A helical minibinder against a Zobellia lipocalin-like protein

The starting design is a 64-residue minibinder that lays its second and third helices across the strands of its target, a lipocalin-like domain-containing protein from Zobellia. All structures and outcomes here are computed, and none is experimentally confirmed.

Target: MTFGGTISANVLNDGVEKGNVVKPSESELLGSWEYSAENAPDKYKLGALSIFQENGENNVFVQLDEREILGEKVNLVGNTINFEVTLEGIAFTVKLTAKGEALTGTYTSADGTFEIKGARVKIM

Starting design: NLFIIRNYTKEEIDETFRKAHRLMLKGGKRSPAEEKELEYLLSILRELRRDIKEMYYERQRAAQ

Co-folded model of the target and the binder:
Amino acid sequence: MTFGGTISANVLNDGVEKGNVVKPSESELLGSWEYSAENAPDKYKLGALSIFQENGENNVFVQLDEREILGEKVNLVGNTINFEVTLEGIAFTVKLTAKGEALTGTYTSADGTFEIKGARVKIM
Amino acid sequence: NLFIIRNYTKEEIDETFRKAHRLMLKGGKRSPAEEKELEYLLSILRELRRDIKEMYYERQRAAQ
């Protein structure tokens, strides 16, 4: 089932809901994730991801030990998100799909396409 | 299963990501006060990252 990750605007012809009230997406991708990328250099093998919506935009925040990387060209459709990250001047294309508590996907560079796996972070 | 020692709720962590993201997007337009705020927010997120990494390795050992 494919639902876009962007808020579906229920803009009424007449302003029962004044202003720009937009309902947030309920994509399974939203939230915090841990990931592993076994084929990546050691400093990028493990990290955390935050996927969130703000001001009608989908955003990706990658948290590493001492570096934070913002996703660019973010496109969220249903439970699949595509984005780019730039690491040390090199652009990587990332595609991730959420299914319940699991995250799977790939990153792609000139060296090829490699697997990413992840799991939802539960904060109590 | 809260091995992570947290002084923050999920909502507070989510807000920390959002604030850090907004400040990072400002780049060179951050005021000195905003620079200090960003440092604080990133310190929280790096603490969270360390806790998540600890949980990952604990699960790896338990899966043996």

Binder Phe17, Ala20, His21, Met24 and Leu45 gather around target Phe61. Around this patch, basic binder side chains pair with target Glu34, Glu54, Asp65 and Glu68. Each trial makes substitutions in the incumbent, the best binder so far.

Trial 1 combines Arg6Trp, Phe17Tyr and Leu25Phe. Arg6 has no steady partner, Phe17 rests on target Ser50 and Phe61, and Leu25 on target Leu70. The set seems to help predicted binding and becomes the incumbent. Tyr17 adds packing on target Phe52 and a hydrogen bond to target Gln63, a plausible but unisolated source of the gain.

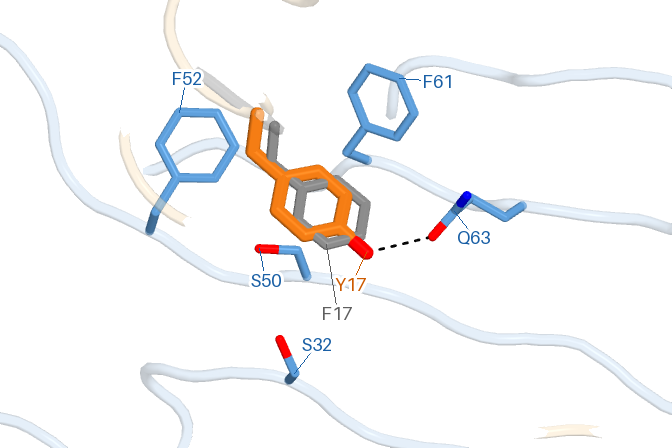
Phe17Tyr beside target Phe52, Phe61 and Gln63, with the old side chain gray, the new orange and target residues blue. Dashes in these pictures mark polar contacts in a single prediction; the text counts only contacts that most of the models share.

Trial 2 makes Asn1Gln, Tyr17Phe, Ile52Met and Lys53Arg. The old residues respectively graze target Lys122, bond to Gln63, touch Glu34 and Val121, and pair with Asp65. The combination appears strongly detrimental to predicted binding. The pose shifts, Phe17 lacks the hydrogen bond, and Met52 trades target Val121 for Ala48. These effects cannot be separated.

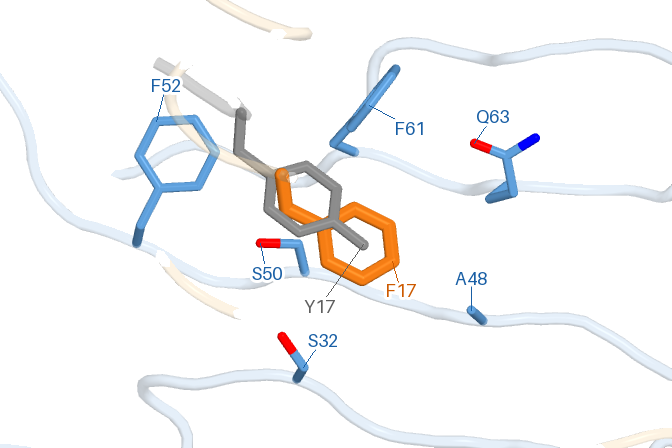
Tyr17Phe beside target Ser50, Phe61 and Gln63.

Trial 3 makes Trp6Glu, Tyr17Phe and His21Ala. Trp6 is unengaged, while Tyr17 and His21 hydrogen-bond to target Gln63 and Asn59. Owing to these substitutions, the modelled complex weakens. In a shifted pose, Ala21 touches target Phe52 and Phe61 but not Asn59 or Leu70, suggesting that a methyl group is too short here.

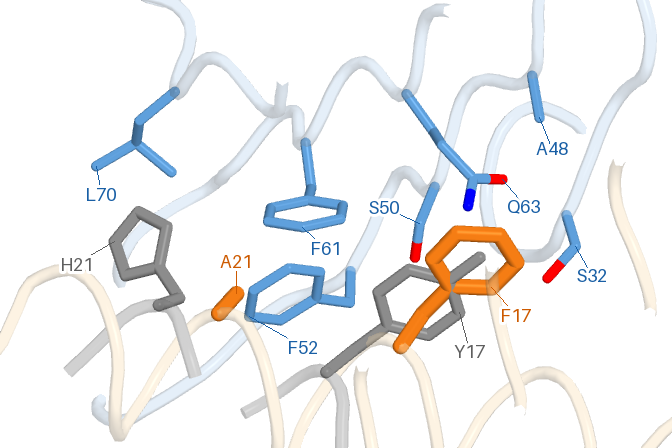
Tyr17Phe and His21Ala beside target Phe52, Phe61 and Leu70.

Trial 4 pairs Arg22Gly with Leu45Met. Arg22 forms a salt bridge with target Glu54, and Leu45 leans on target Phe61. The pair seems to hurt predicted binding badly, and the binder cannot be placed reliably. Glycine removes a charge and may loosen the helix, though methionine could also fit poorly.

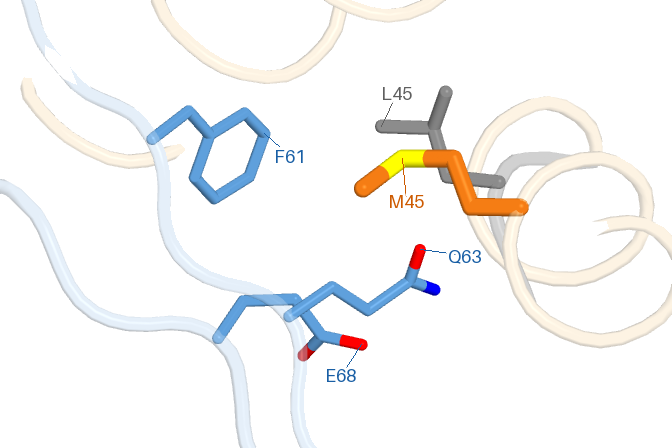
Leu45Met beside target Phe61, Gln63 and Glu68.

Trial 5 makes Leu45Val, Arg49Lys and Tyr56Trp along the third helix. Leu45 and Tyr56 touch target Phe61 and Leu46, while Arg49 bonds to the target's backbone and Asp65. The set appears highly detrimental to modelled binding. No dependable pose emerges, but valine's shorter reach and weaker helix preference may contribute.

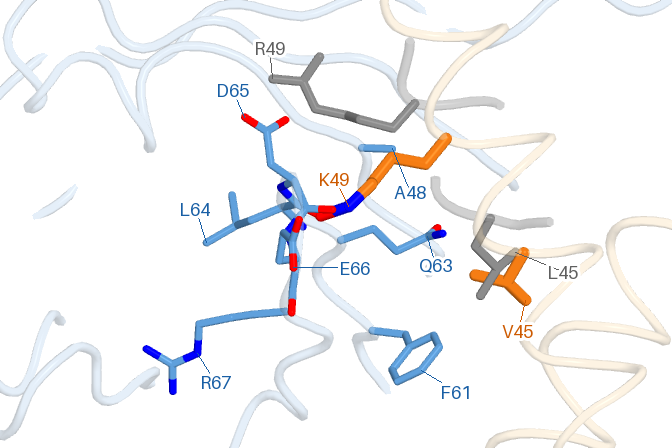
Arg49Lys and Leu45Val beside target Phe61, Gln63 and Asp65.

Trial 6 makes Asn1Ser, Phe25Leu and Arg46Pro. The old residues respectively brush target Lys122, touch Leu70 and pair with Glu68. With these changes, the predicted complex weakens greatly and its arrangement becomes uncertain. Proline is the likeliest cause, since it removes the charge and interrupts helical hydrogen bonding.

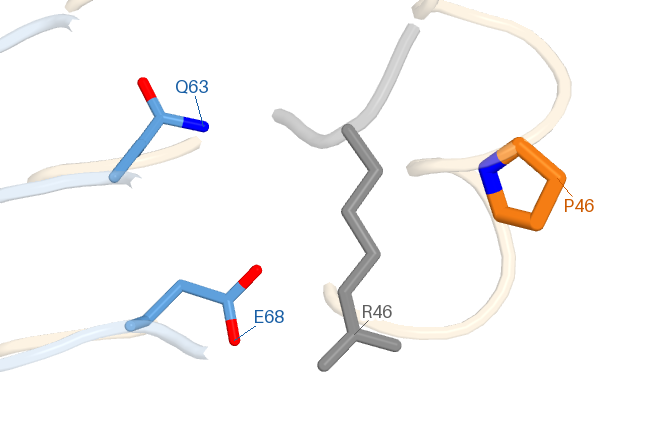
Arg46Pro, laid onto the earlier pose, beside target Gln63 and Glu68.

Trial 7 makes Asn1Glu, Leu42His and Arg49Met. Asn1 grazes target Lys122, Leu42 meets target Glu68, and Arg49 bonds to the target's backbone and Asp65. The set seems roughly neutral for predicted binding, and the incumbent stays. His42 keeps its partner, while Met49 lies against target Leu46, Gly47, Gln63 and Leu64. That packing may offset the lost polar bonds.

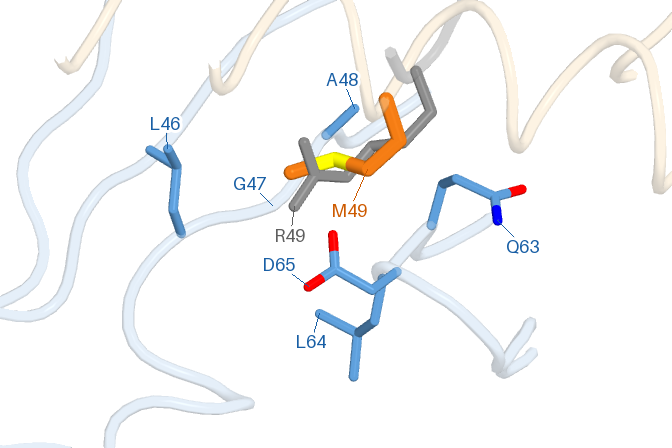
Arg49Met beside target Leu46, Gln63 and Asp65.

Trial 8 pairs Ile4Phe with Met24Val. Ile4 touches target Met124, and Met24 spans target Phe61, Glu68 and Leu70. The pair appears severely detrimental to computed binding, leaving no trustworthy pose. Valine may be unable to cover methionine's span, or phenylalanine may crowd the target's tail.

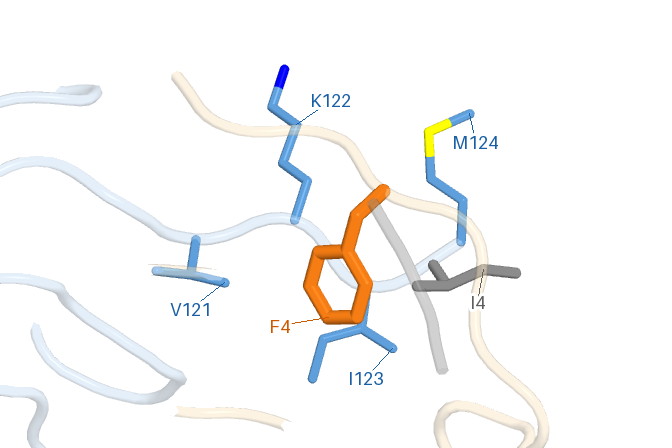
Ile4Phe, laid onto the earlier pose, beside target Ile123 and Met124.

Trial 9 makes Asn1Gly, Arg18Ala and Leu42Ile. The old residues respectively graze target Lys122, touch Phe52 and Glu54, and meet Glu68. The modelled complex holds about as before, and the incumbent stays. Ala18 retains target Phe52, and binder Leu2 gains backbone hydrogen bonds to target Arg120 and Lys122. Arg18 may be dispensable, or its loss compensated.

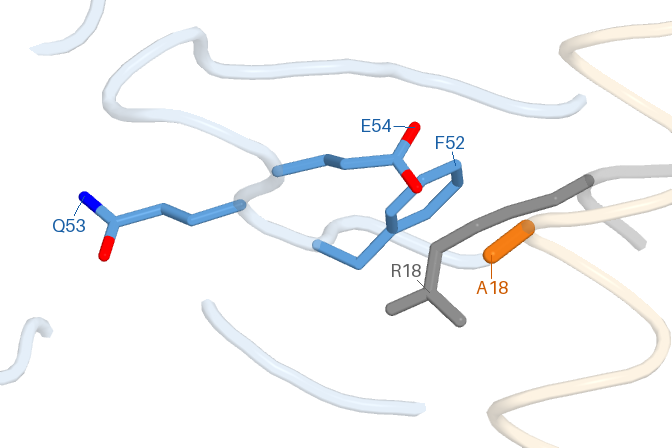
Arg18Ala beside target Phe52, Gln53 and Glu54.

Trial 10 makes Arg18Leu, Arg22His and Ile52Leu. Both arginines contact target Glu54, and Ile52 sits on target Glu34 and Val121. The set seems to hurt predicted binding greatly. Leu52 keeps both partners, but Leu18 leaves target Glu54 and His22 only skims it, so the lost salt bridge is a reasonable suspect.

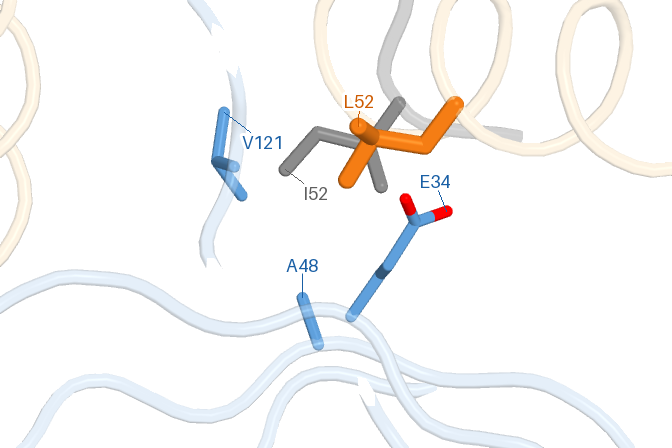
Ile52Leu beside target Glu34, Ala48 and Val121.

Trial 11 makes Ile13His, Tyr17Ile, His21Tyr and Arg59His. The old residues' target partners include Ile123, Gln63, Asn59 and Glu34, respectively. The combination appears very detrimental to predicted binding. His13 and Tyr21 hydrogen-bond to target Ser32 and Asn59, but Ile17 and His59 lose target Gln63 and Glu34. The missing ring at 17 and salt bridge at 59 may outweigh those bonds.

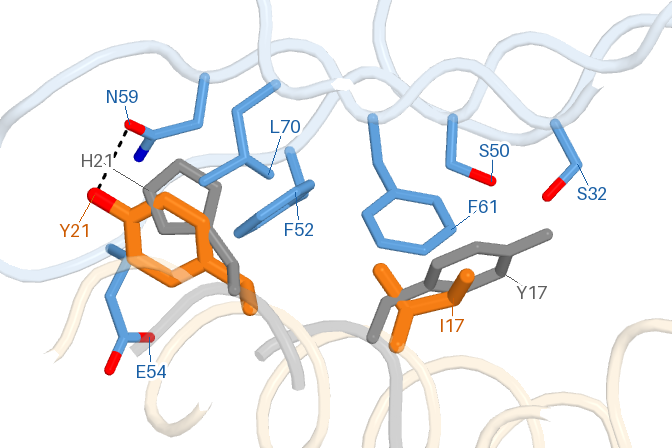
His21Tyr and Tyr17Ile beside target Phe52, Asn59 and Phe61.

Trial 12 pairs Ile4Leu with Arg46Glu. Ile4 rests on target Met124, and Arg46 pairs with target Glu68. Owing to these substitutions, the computed complex weakens sharply, with no reliable placement. The charge reversal probably sets one carboxylate against another, although Leu4 may share responsibility.

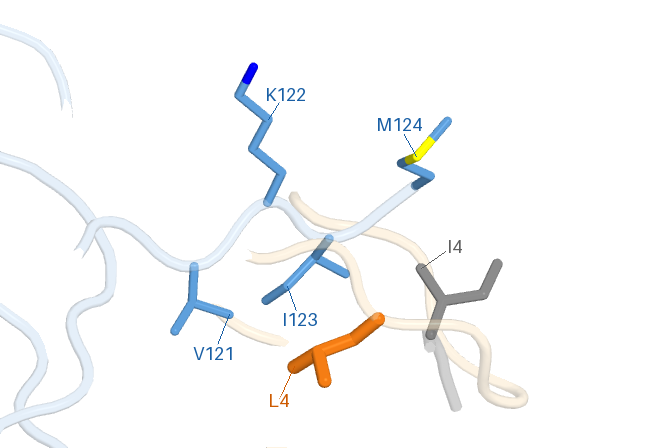
Ile4Leu, laid onto the earlier pose, beside target Ile123 and Met124.

Trial 13 makes Ile5Leu and Trp6Arg in the first helix, where neither residue steadily touches the target. The pair seems to help predicted binding and is carried forward. Neither new residue finds a lasting partner, so contacts do not explain the gain.

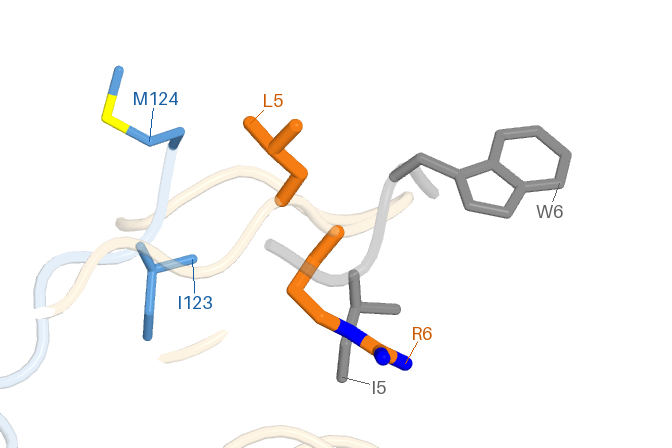
Ile5Leu and Trp6Arg, with the old binder laid onto the new pose, beside target Ile123 and Met124.

Trial 14 makes Glu11Ile, Glu12Lys and Tyr57Phe. The second-helix glutamates have no steady target partners, and Tyr57 touches target Leu46. The set appears strongly detrimental to modelled binding. Phe57 keeps that contact and the other two remain unengaged, leaving the loss unexplained at the interface.

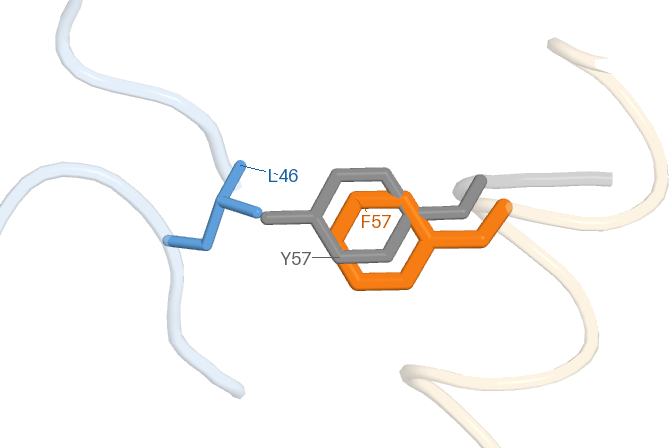
Tyr57Phe beside target Leu46.

Trial 15 makes Asn1Ser, Lys10Leu, Tyr17Phe and Phe25Leu. Asn1 is now unengaged, while the others respectively graze target Ile123, bond to Gln63 and touch Leu70. Owing to these substitutions, the predicted complex strengthens, giving a new incumbent. The pose shifts, Leu10 settles on target Val121 and Ile123, and binder Leu2, Leu5 and Arg6 engage target Met124. A better hold on this largely nonpolar tail may outweigh the lost hydrogen bond.

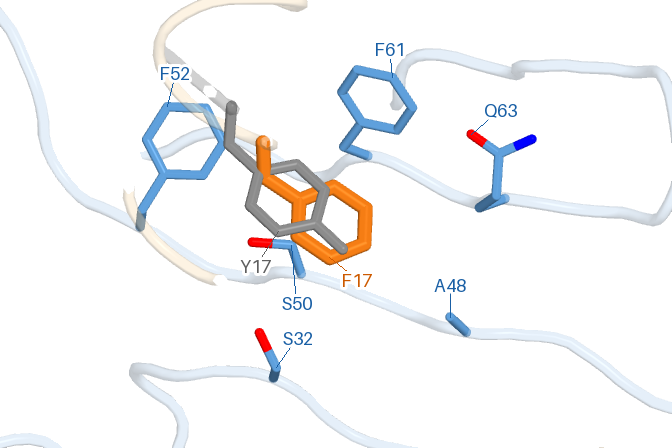
Tyr17Phe beside target Ser50, Phe61 and Gln63.

Trial 16 makes Leu45Ile, Tyr57Ile and Arg59Glu. The old residues respectively touch target Phe61 and Gln63, rest on Leu46, and pair with Glu34. The set seems to hurt predicted binding. Ile45 keeps both partners, whereas Ile57 and Glu59 disengage, which suggests that the cost arises near the third helix's end.

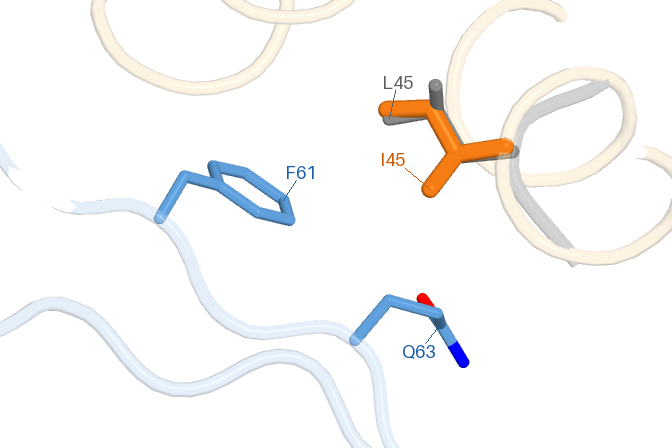
Leu45Ile beside target Phe61 and Gln63.

The best design overall comes from trial 15: SLFILRNYTLEEIDETFRKAHRLMLKGGKRSPAEEKELEYLLSILRELRRDIKEMYYERQRAAQ

It ranks far above the start in predicted binding, with a confidently modelled interface. All three trial 1 substitutions have reverted, leaving Asn1Ser, Ile5Leu and Lys10Leu as the net differences.

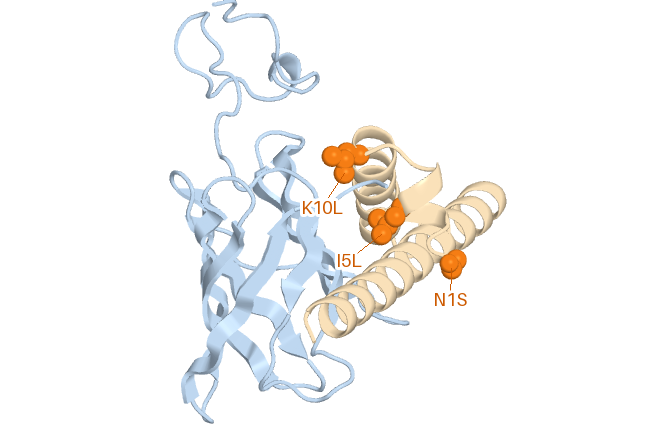
The final complex, with the target pale blue, the binder pale orange and side chains that differ from the start as orange spheres.

The predictions favor a binder that surrounds target Phe61 with an aromatic residue at 17, histidine at 21, methionine at 24 and leucine at 45. They also favor leucine at 10 against target Val121 and Ile123, with the first helix beside target Met124. At the rim, they favor arginines at 22, 46 and 59 facing target Glu54, Glu68 and Glu34, along with Ile52 on target Glu34 and tyrosines at 56 and 57 on target Leu46. Binder positions 18, 42 and 49 look more tolerant. Because substitutions come in groups, each preference is an inference, but the predictions argue against shortening the central side chains, putting glycine or proline in the contact helices, and placing acids opposite the target's glutamates.